# A nanobody against a bacterial DNA-packaging protein

A tyrosine on one of the target's helices lay at the heart of this site, where framework and loop residues of the starting nanobody met. The target was a bacterial DNA-packaging protein, possibly a single domain of it. All structures and binding effects described here were computed, and none was measured in a laboratory.

Target sequence: MTIEELYQAARIRVRKAVSDDLDADVRRVVNTAIADMKRIRIDDSWLSNPSDPLIVETILSYVKANYSIDTNAYPILSGIYDMNITKLKGDSRYFSVAPEPEQEEGGAPDDGMSDHIDSSGGEAGG

Starting nanobody: QVQLVESGGALVQPGGSLRLSCAASGFSLRDRNIRWYRQAPGKEREWVAGMFPAVGYTSYEDSVKGRFTISRDDARNTVYLQMNSLKPEDTAVYYCNVMFSGNYWGQGTQVTVSS

The predicted pose of the binder on its target:
């Protein structure tokens, strides 16, 4: 997703009245979460226009917990963030350049039923 | 290494005062949301006070409002909880919390208010 889409997703997680000051503050909190993830050496390629589900959920859980100033839900919400950070720290993929999205189709079409196929010719990758 | 270390807990008589400290190392507390919680034996952890710099806000649980004051010293990278007019129900282990590159709690400092 784009960073702008992430800002909108984060804004939805903050269930407060709409205001211009709140929108700017939500963007700042998202950027703070990203900066904190860079400090634990998550590679920047995971964090620019984030699309990995664990990366995205970590940022969104950070935002939601930061806006829980009036509730006893904060220990639960902050625990979700901590669990997600622990998962990220335990997976070495996040410390290297993110793989490019897969664009490859599978192999040849698998028409695969043996009774009607002898794949002949080059199109049956198979 | 990211750490929070609370200190300043003691035995004190009702009506007394204490100042708790939460010293951070490995990161800066500047512009971070900082929360104090407390937990008495056999009870759930409860929120006490929070400092939320981005919105210029401090907030206190109703039973401590007017008695406790949260503050910070950026030069020492330390947050304080000044506790005045202490009551037996304030007896608890007090923890500070910050979300940084993880969710960090200190080890806690024991406050006991008893005659």
């Amino acid at each position: 997703m784009t960073i702008e889409e992430l800002y909108q997703a984060a804004r939805i997680r903050v269930r407060k009245a709409v205001s211009d000051d709140l929108d700017a503050d939500v963007r700042r909190v998202v950027n703070t979460a990203i900066a904190d993830m860079k400090r634990i050496r998550i590679d920047d390629s995971w964090l620019s226009n984030p699309s990995d589900p664990l990366i995205v959920e970590t940022i969104l859980s950070y935002v939601k917990a930061n806006y829980s100033i009036d509730t006893n839900a904060y220990p639960i919400l902050s625990g979700i963030y901590d669990m997600n950070i622990t998962k990220l720290k335990g997976d070495s993929r996040y410390f290297s350049v993110a793989p490019e999205p897969e664009q490859e189709e599978g192999g040849a079409p698998d028409d695969g039923m043996s009774d009607h196929i002898d794949s002949s010719g080059g199109e049956a990758g198979g | 290494q990211v750490q929070l270390v609370e200190s300043g807990g003691a035995l004190v008589q009702p009506g007394g005062s204490l100042r708790l400290s939460c010293a951070a190392s490995g990161f800066s507390l500047r512009d971070r949301n900082i929360r104090w919680y407390r937990q008495a034996p056999g009870k759930e952890r409860e929120w006490v006070a929070g400092m939320f710099p981005a919105v210029g806000y401090t907030s206190y649980e109703d039973s401590v409002k007017g008695r406790f004051t949260i503050s910070r010293d950026d030069a020492r990278n330390t947050v304080y909880l000044q506790m005045n007019s202490l009551k037996p129900e304030d007896t608890a282990v007090y923890y500070c919390n910050v979300m940084f590159s993880g969710n960090y709690w200190g080890q806690g400092t024991q406050v006991t208010v008893s005659s």

That tyrosine was target Y74. Numbering runs sequentially along each chain and follows no antibody scheme. Each step applied one or more swaps to the current lead, the best design up to that point, and was compared with it.

## CDR3 and the tyrosine patch

The first step was N97H+M99E, in the binder's CDR3. N97 had hydrogen-bonded to and rested against target Y74, while M99 lay among target Y62, A65, N66, Y74, S78 and Y81. The pair was expected to reduce affinity. No reliable pose emerged, but a charged glutamate may have been costly to bury among aromatic rings.

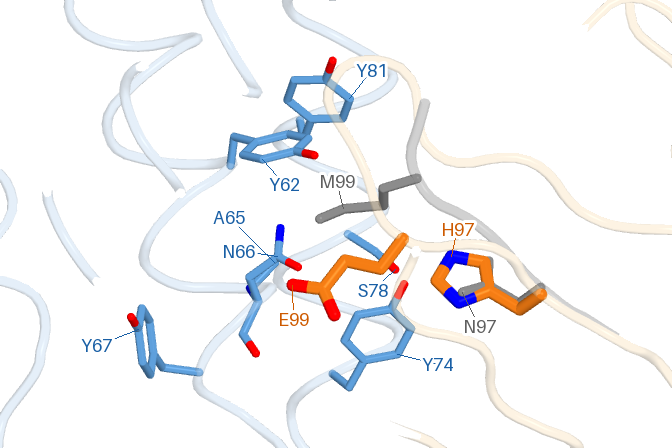
N97H+M99E laid onto the earlier pose near target Y62, Y74 and Y81, with old side chains gray, new ones orange and target residues blue. In every panel, a dashed line is a polar contact in that particular model; only those that persist from model to model count as bonds in the text.

Next came V55L+M99L+S101A. The binder's V55, in CDR2, had no lasting contact, M99 occupied the tyrosine patch, and S101 leaned on target D36. This was a better predicted binder and became the current lead. L55 grazed target V18, S19 and D25, L99 lay against Y62 and Y81, and A101 stayed on D36, adding a backbone hydrogen bond. That bond may have helped, though no swap was tested separately.

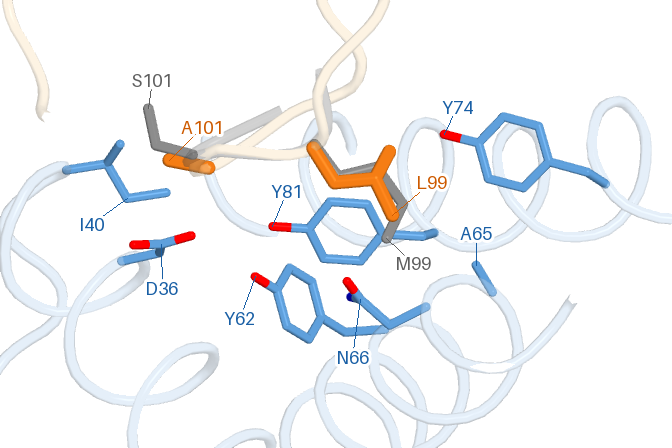
M99L and S101A beside target D36, Y62 and Y81.

L55P+L99I replaced the binder leucine that grazed the target and the one against target Y62 and Y81. Affinity was expected to fall sharply. The model found no dependable pose. Proline restricts the backbone and isoleucine branches close to it, so either could have distorted its loop.

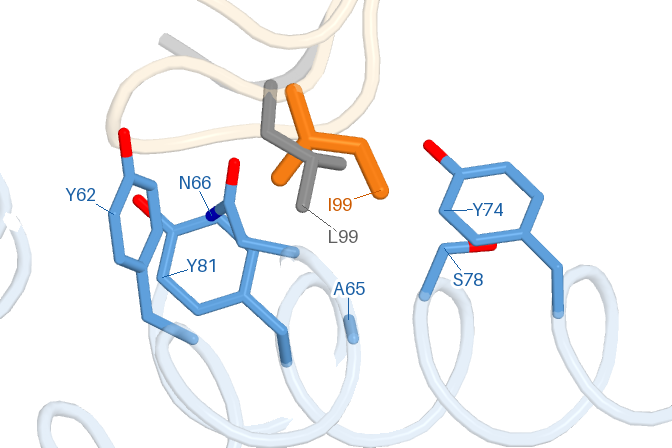
L99I laid onto the earlier pose among target Y62, Y74 and Y81.

## Where the three loops met the target

N33Y+G102Y changed a CDR1 asparagine that hydrogen-bonded to target N66 and a CDR3 glycine whose backbone bonded to target Y81. The result was a much poorer predicted binder. It could not be placed with confidence, perhaps because these close polar contacts left no room for large rings.

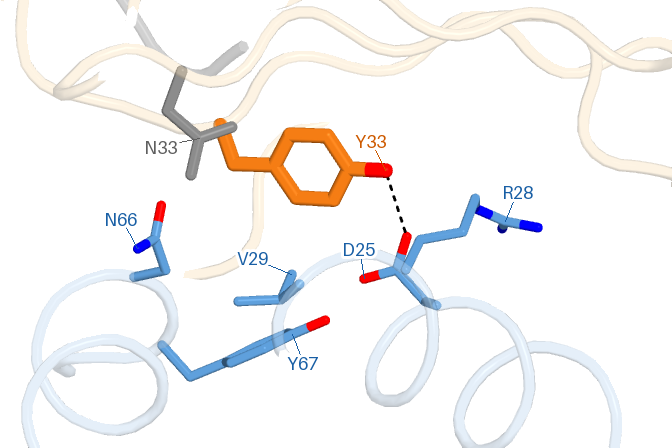
N33Y near target R28, N66 and Y67.

In A54H+F100N, the binder lost an alanine resting on target R28 and a phenylalanine resting on target R39. These swaps were expected to reduce affinity. The nanobody adopted a different pose, with H54 hydrogen-bonded to target Y74 and D82, and N100 to the backbone of target N66. The new bonds apparently did not make up for leaving the original arrangement.

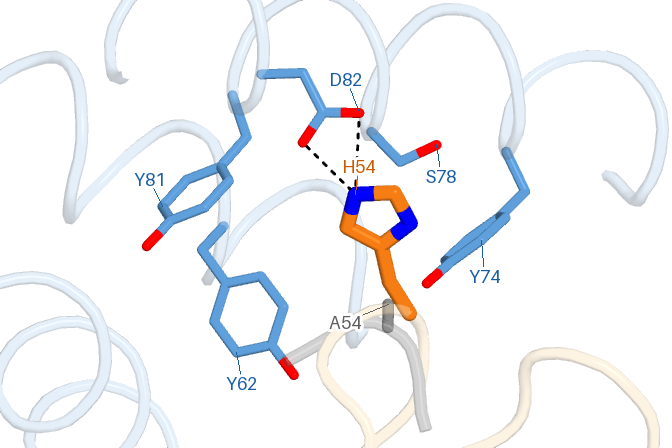
A54H near target Y74, S78 and D82, with the old binder laid onto the new pose.

N33L+F52L+Y57F altered the binder's bond partner for target N66 and the CDR2 rings that lay on target I69. The variant was a poorer predicted binder. L33 touched N66 but could not hydrogen-bond through its side chain, L52 only brushed target D25 and Y67, and F57 had no stable contact. Binder R35 also lost its bond to the backbone of target A65. Giving up both polar bonds and the cover over I69 probably contributed.

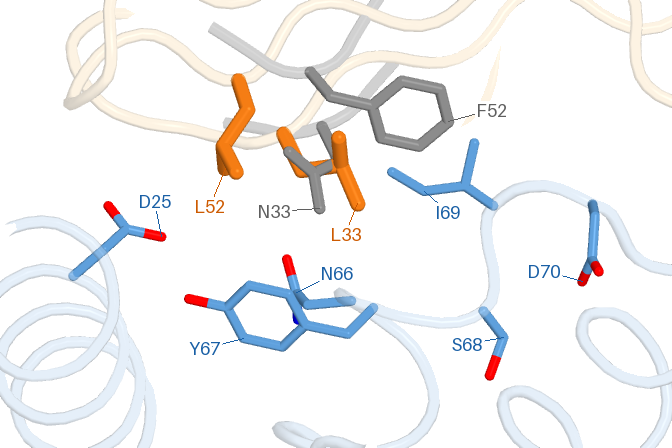
N33L and F52L near target D25, N66 and I69.

The following step was R35S+F100L+G102L. Binder R35 had lain against target Y74 and hydrogen-bonded to it and to the A65 backbone; F100 touched target R39, and G102 bonded to target Y81. A large loss of affinity was expected. No trustworthy pose was available to explain it, although serine is probably too short to bridge as arginine did.

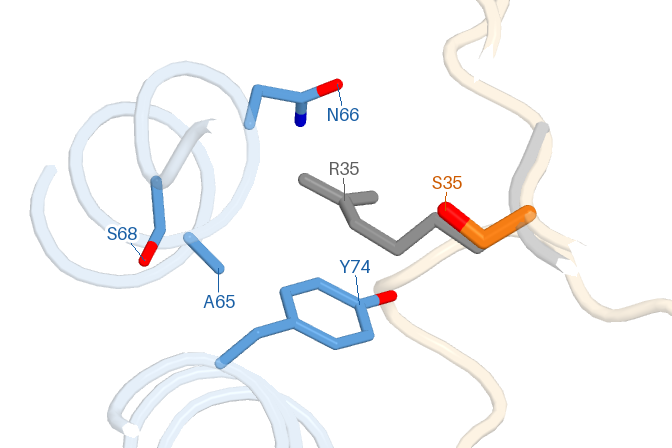
R35S laid onto the earlier pose beside target A65, N66 and Y74.

## The CDR3 tip

F100V alone shrank the binder side chain lying on target R39. It was expected to enhance affinity and was carried forward. V100 still touched R39, which now also met binder A101 and bonded to the backbone of binder G26, although binder hydrogen bonds to target D36 and S78 were lost. A compact side chain may have let the neighboring loops settle around the arginine.

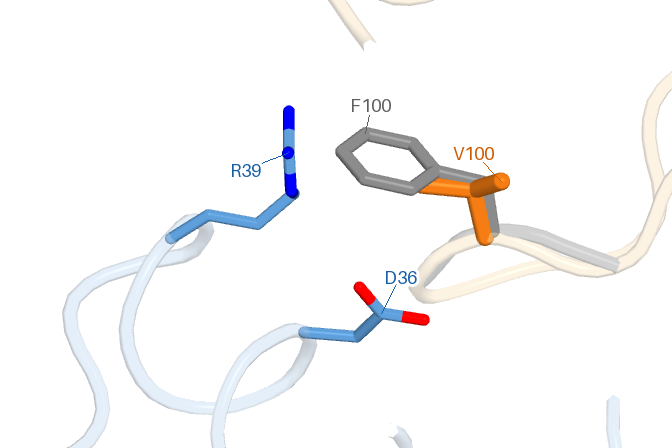
F100V beside target D36 and R39.

L99F put a ring in place of the binder leucine that now touched target Y62, Y74, S78 and Y81. This made a far poorer predicted binder. F99 reached target A65 and N66 and made a backbone bond to Y62, but no longer touched Y74. Binder R35 lost its bond to Y74, and G26 and V100 let go of target R39. The rigid ring seemed to fit at the expense of its neighbors.

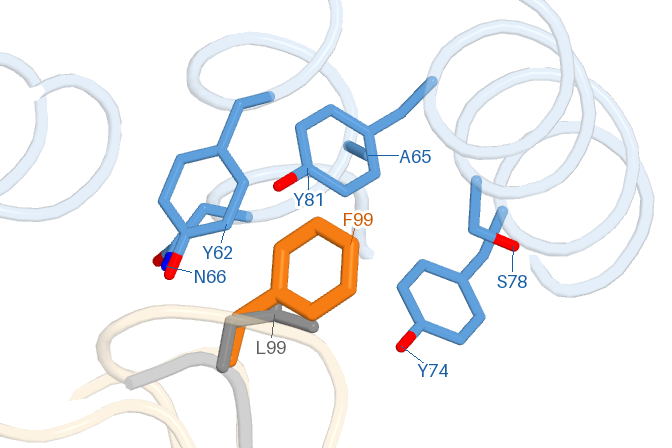
L99F among target Y62, Y74 and Y81, with the old binder laid onto the new pose.

## CDR2 and the edge of the site

F52W+A54K enlarged binder F52, which lay on target I69, and A54, which by then touched target D25. The combination was expected to reduce affinity greatly. W52 spread over target Y67, S68 and I69, and K54 stayed by D25. However, the pose shifted, breaking the salt bridge from binder R32 to target D36 and the bond from binder G26 to target R39. Added bulk in CDR2 may have levered CDR1 away.

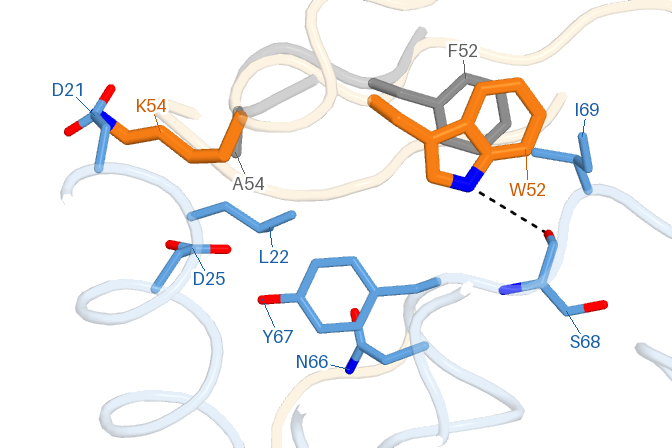
F52W+A54K near target D25, Y67 and I69, with the old binder laid onto the new pose.

S28T+F52W+A54K made the same swaps at target I69 and D25 and also changed binder S28, a CDR1 residue without a steady partner. It too was a much poorer predicted binder. T28 found no partner either, W52 moved onto target R28, V29 and T32, and K54 formed a salt bridge with target D82. The same CDR1 bonds broke, suggesting that threonine did nothing to hold the pose.

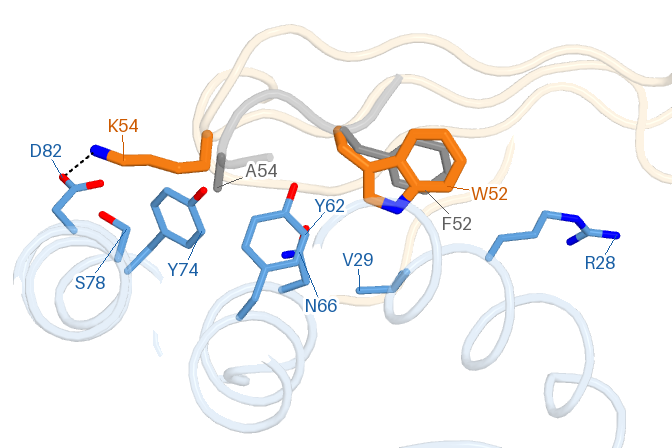
F52W and A54K near target R28, V29 and D82, with the old binder laid onto the new pose.

S28T+A54K kept binder F52, changing only the free serine and the alanine on target D25. Expected affinity again dropped steeply. In a different pose, K54 bonded to target S78 and D82, while T28 remained unengaged. Tryptophan was therefore not needed for the loss.

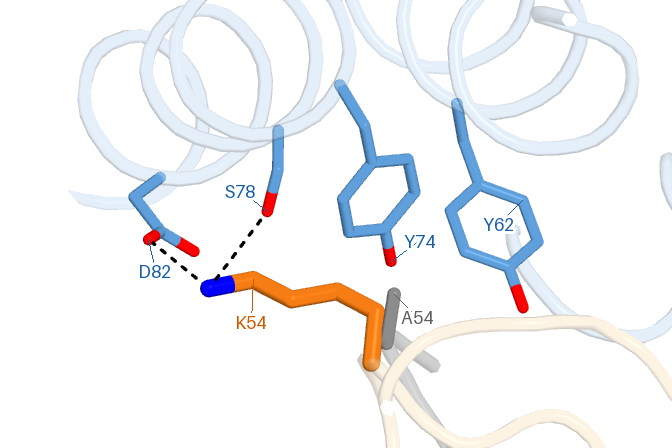
A54K near target S78 and D82, with the old binder laid onto the new pose.

Y57K exchanged the binder tyrosine on target I69 for a lysine. Predicted binding was essentially unchanged, and the current lead stayed. K57 only skimmed I69, while binder A101 regained its backbone bond to target D36. The ring at this position appeared dispensable.

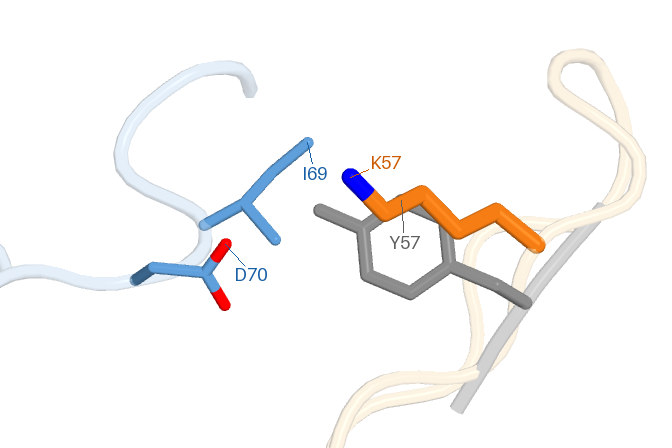
Y57K beside target I69 and D70.

A54K was then tried by itself, replacing the small binder residue on target D25. Alone, it gave a far poorer predicted binder. The pose shifted, K54 paired with target D82, and CDR1 lost its bonds to target D36 and R39. Every design with lysine or histidine here had moved, suggesting that the original pose accommodated a larger, polar side chain poorly, even with an aspartate nearby.

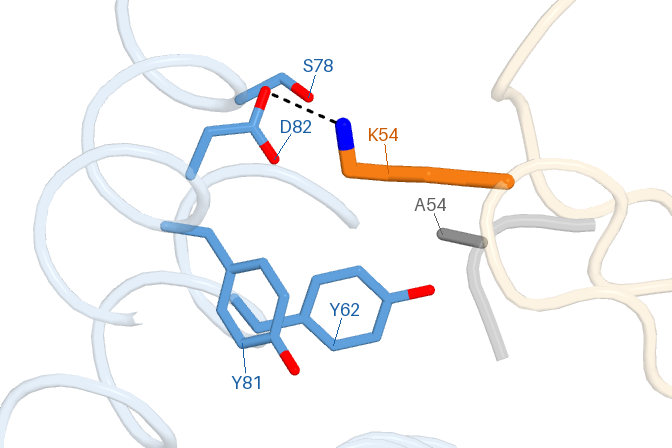
A54K near target Y81 and D82, with the old binder laid onto the new pose.

## Around target Y74, D36 and R39

R35K+S59G changed the binder arginine bonded to target A65 and Y74, along with a CDR2 serine that had no regular contact. The swaps were expected to reduce affinity substantially. K35 still lay against Y74 but made neither hydrogen bond, and G59 stayed unengaged. Positive charge probably could not replace arginine's broad, bond-donating tip, though glycine may also have loosened CDR2.

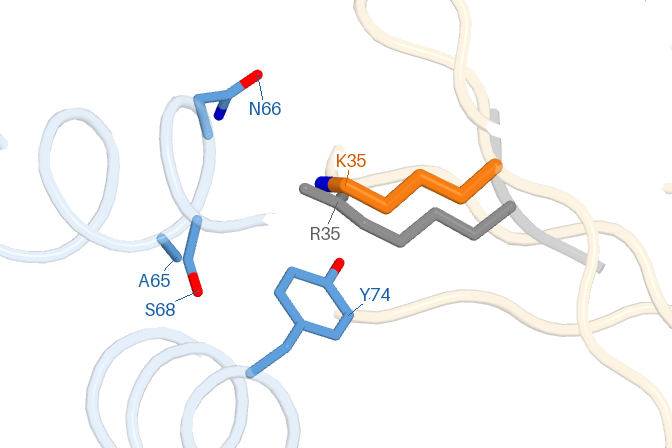
R35K beside target A65, N66 and Y74.

V100L lengthened the binder side chain resting on target R39. The leucine version was a poorer predicted binder. L100 moved onto target D36 and made a backbone bond to target Y81, while binder G26 and A101 lost contact with R39. As with phenylalanine, the extra size may have disturbed the fit around that arginine.

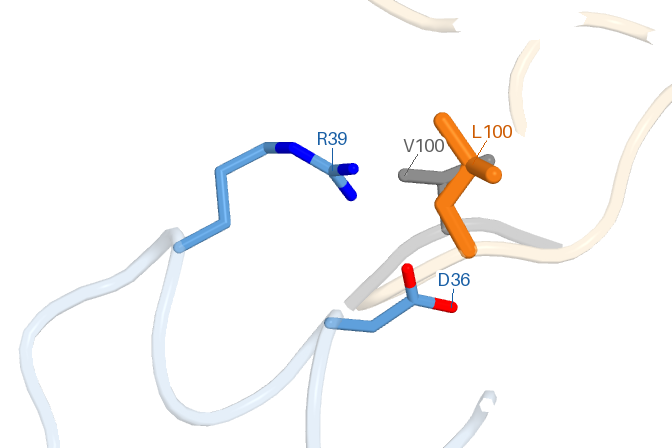
V100L beside target D36 and R39.

Y57D+L99M removed the binder tyrosine on target I69 and restored methionine in place of the leucine on target Y62, Y74, S78 and Y81. Together they were expected to enhance affinity, and the variant became the current lead. D57 had no persistent contact, whereas M99 added target A65 and N66 while keeping leucine's partners. Binder R35 gained a bond to the N66 backbone. Flexible methionine may have filled the patch more fully, but its share is uncertain: it was not isolated, and an earlier improvement had included the reverse swap.

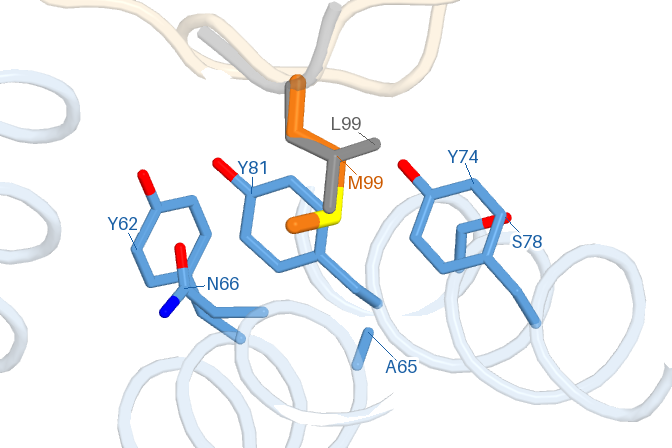
L99M among target Y62, A65, N66, Y74, S78 and Y81.

N97G+A101W replaced the binder asparagine bonded to target Y74 and the alanine that touched target D36 and made backbone bonds to D36 and Y81. A much poorer predicted binder resulted. G97 lost hold of Y74, while W101 reached target R39, I40 and K89. Binder G26 lost its bond to R39, and R35 its bond to the N66 backbone. The missing asparagine, the bulky tryptophan or both could have been responsible.

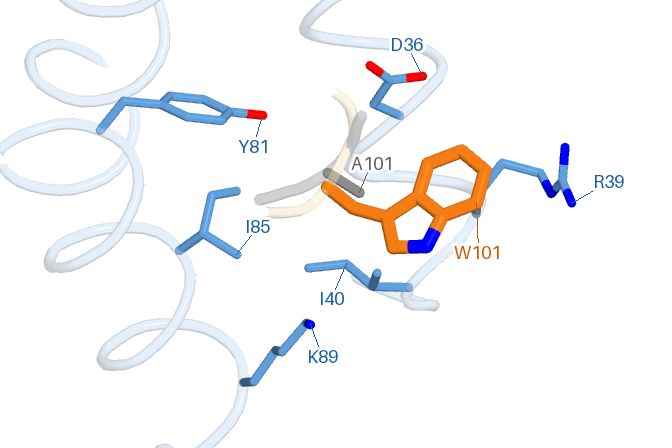
A101W near target D36, R39, I40 and K89.

## The resulting interface

The best design overall carried V55L+Y57D+F100V+S101A relative to the start, with methionine back at position 99. It was a far better predicted binder than the starting nanobody, though its modelled interface was only moderately certain.

Final nanobody: QVQLVESGGALVQPGGSLRLSCAASGFSLRDRNIRWYRQAPGKEREWVAGMFPALGDTSYEDSVKGRFTISRDDARNTVYLQMNSLKPEDTAVYYCNVMVAGNYWGQGTQVTVSS

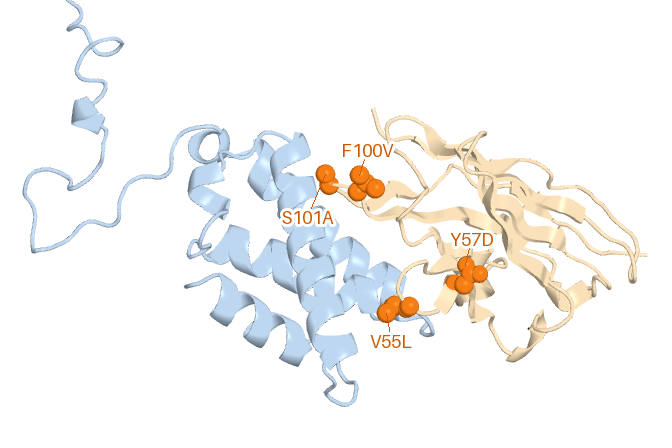
The whole final complex, with the target pale blue, the binder pale orange and side chains that differ from the start as orange spheres.

The predictions favored a flexible, nonpolar side chain at binder position 99, methionine or leucine, among target Y62, Y74 and Y81. Around it, the leading designs kept binder R35 and N97 bonded to target Y74, N33 bonded to target N66, and F52 on target I69. Along the target's D36 and R39, they paired binder R32 with the aspartate and came to use compact residues: V100, which outperformed phenylalanine and leucine, and A101, followed by G102 bonding to target Y81.

The predictions also favored keeping binder position 54 small, while position 57 tolerated either charge. The clearest swaps to avoid were lysine at 54, phenylalanine at 99 and leucine at 100; replacing R35 or enlarging 101 or 102 fared badly too, but only in combinations. New contacts did not pay when they displaced the existing hold on target Y74, D36 and R39.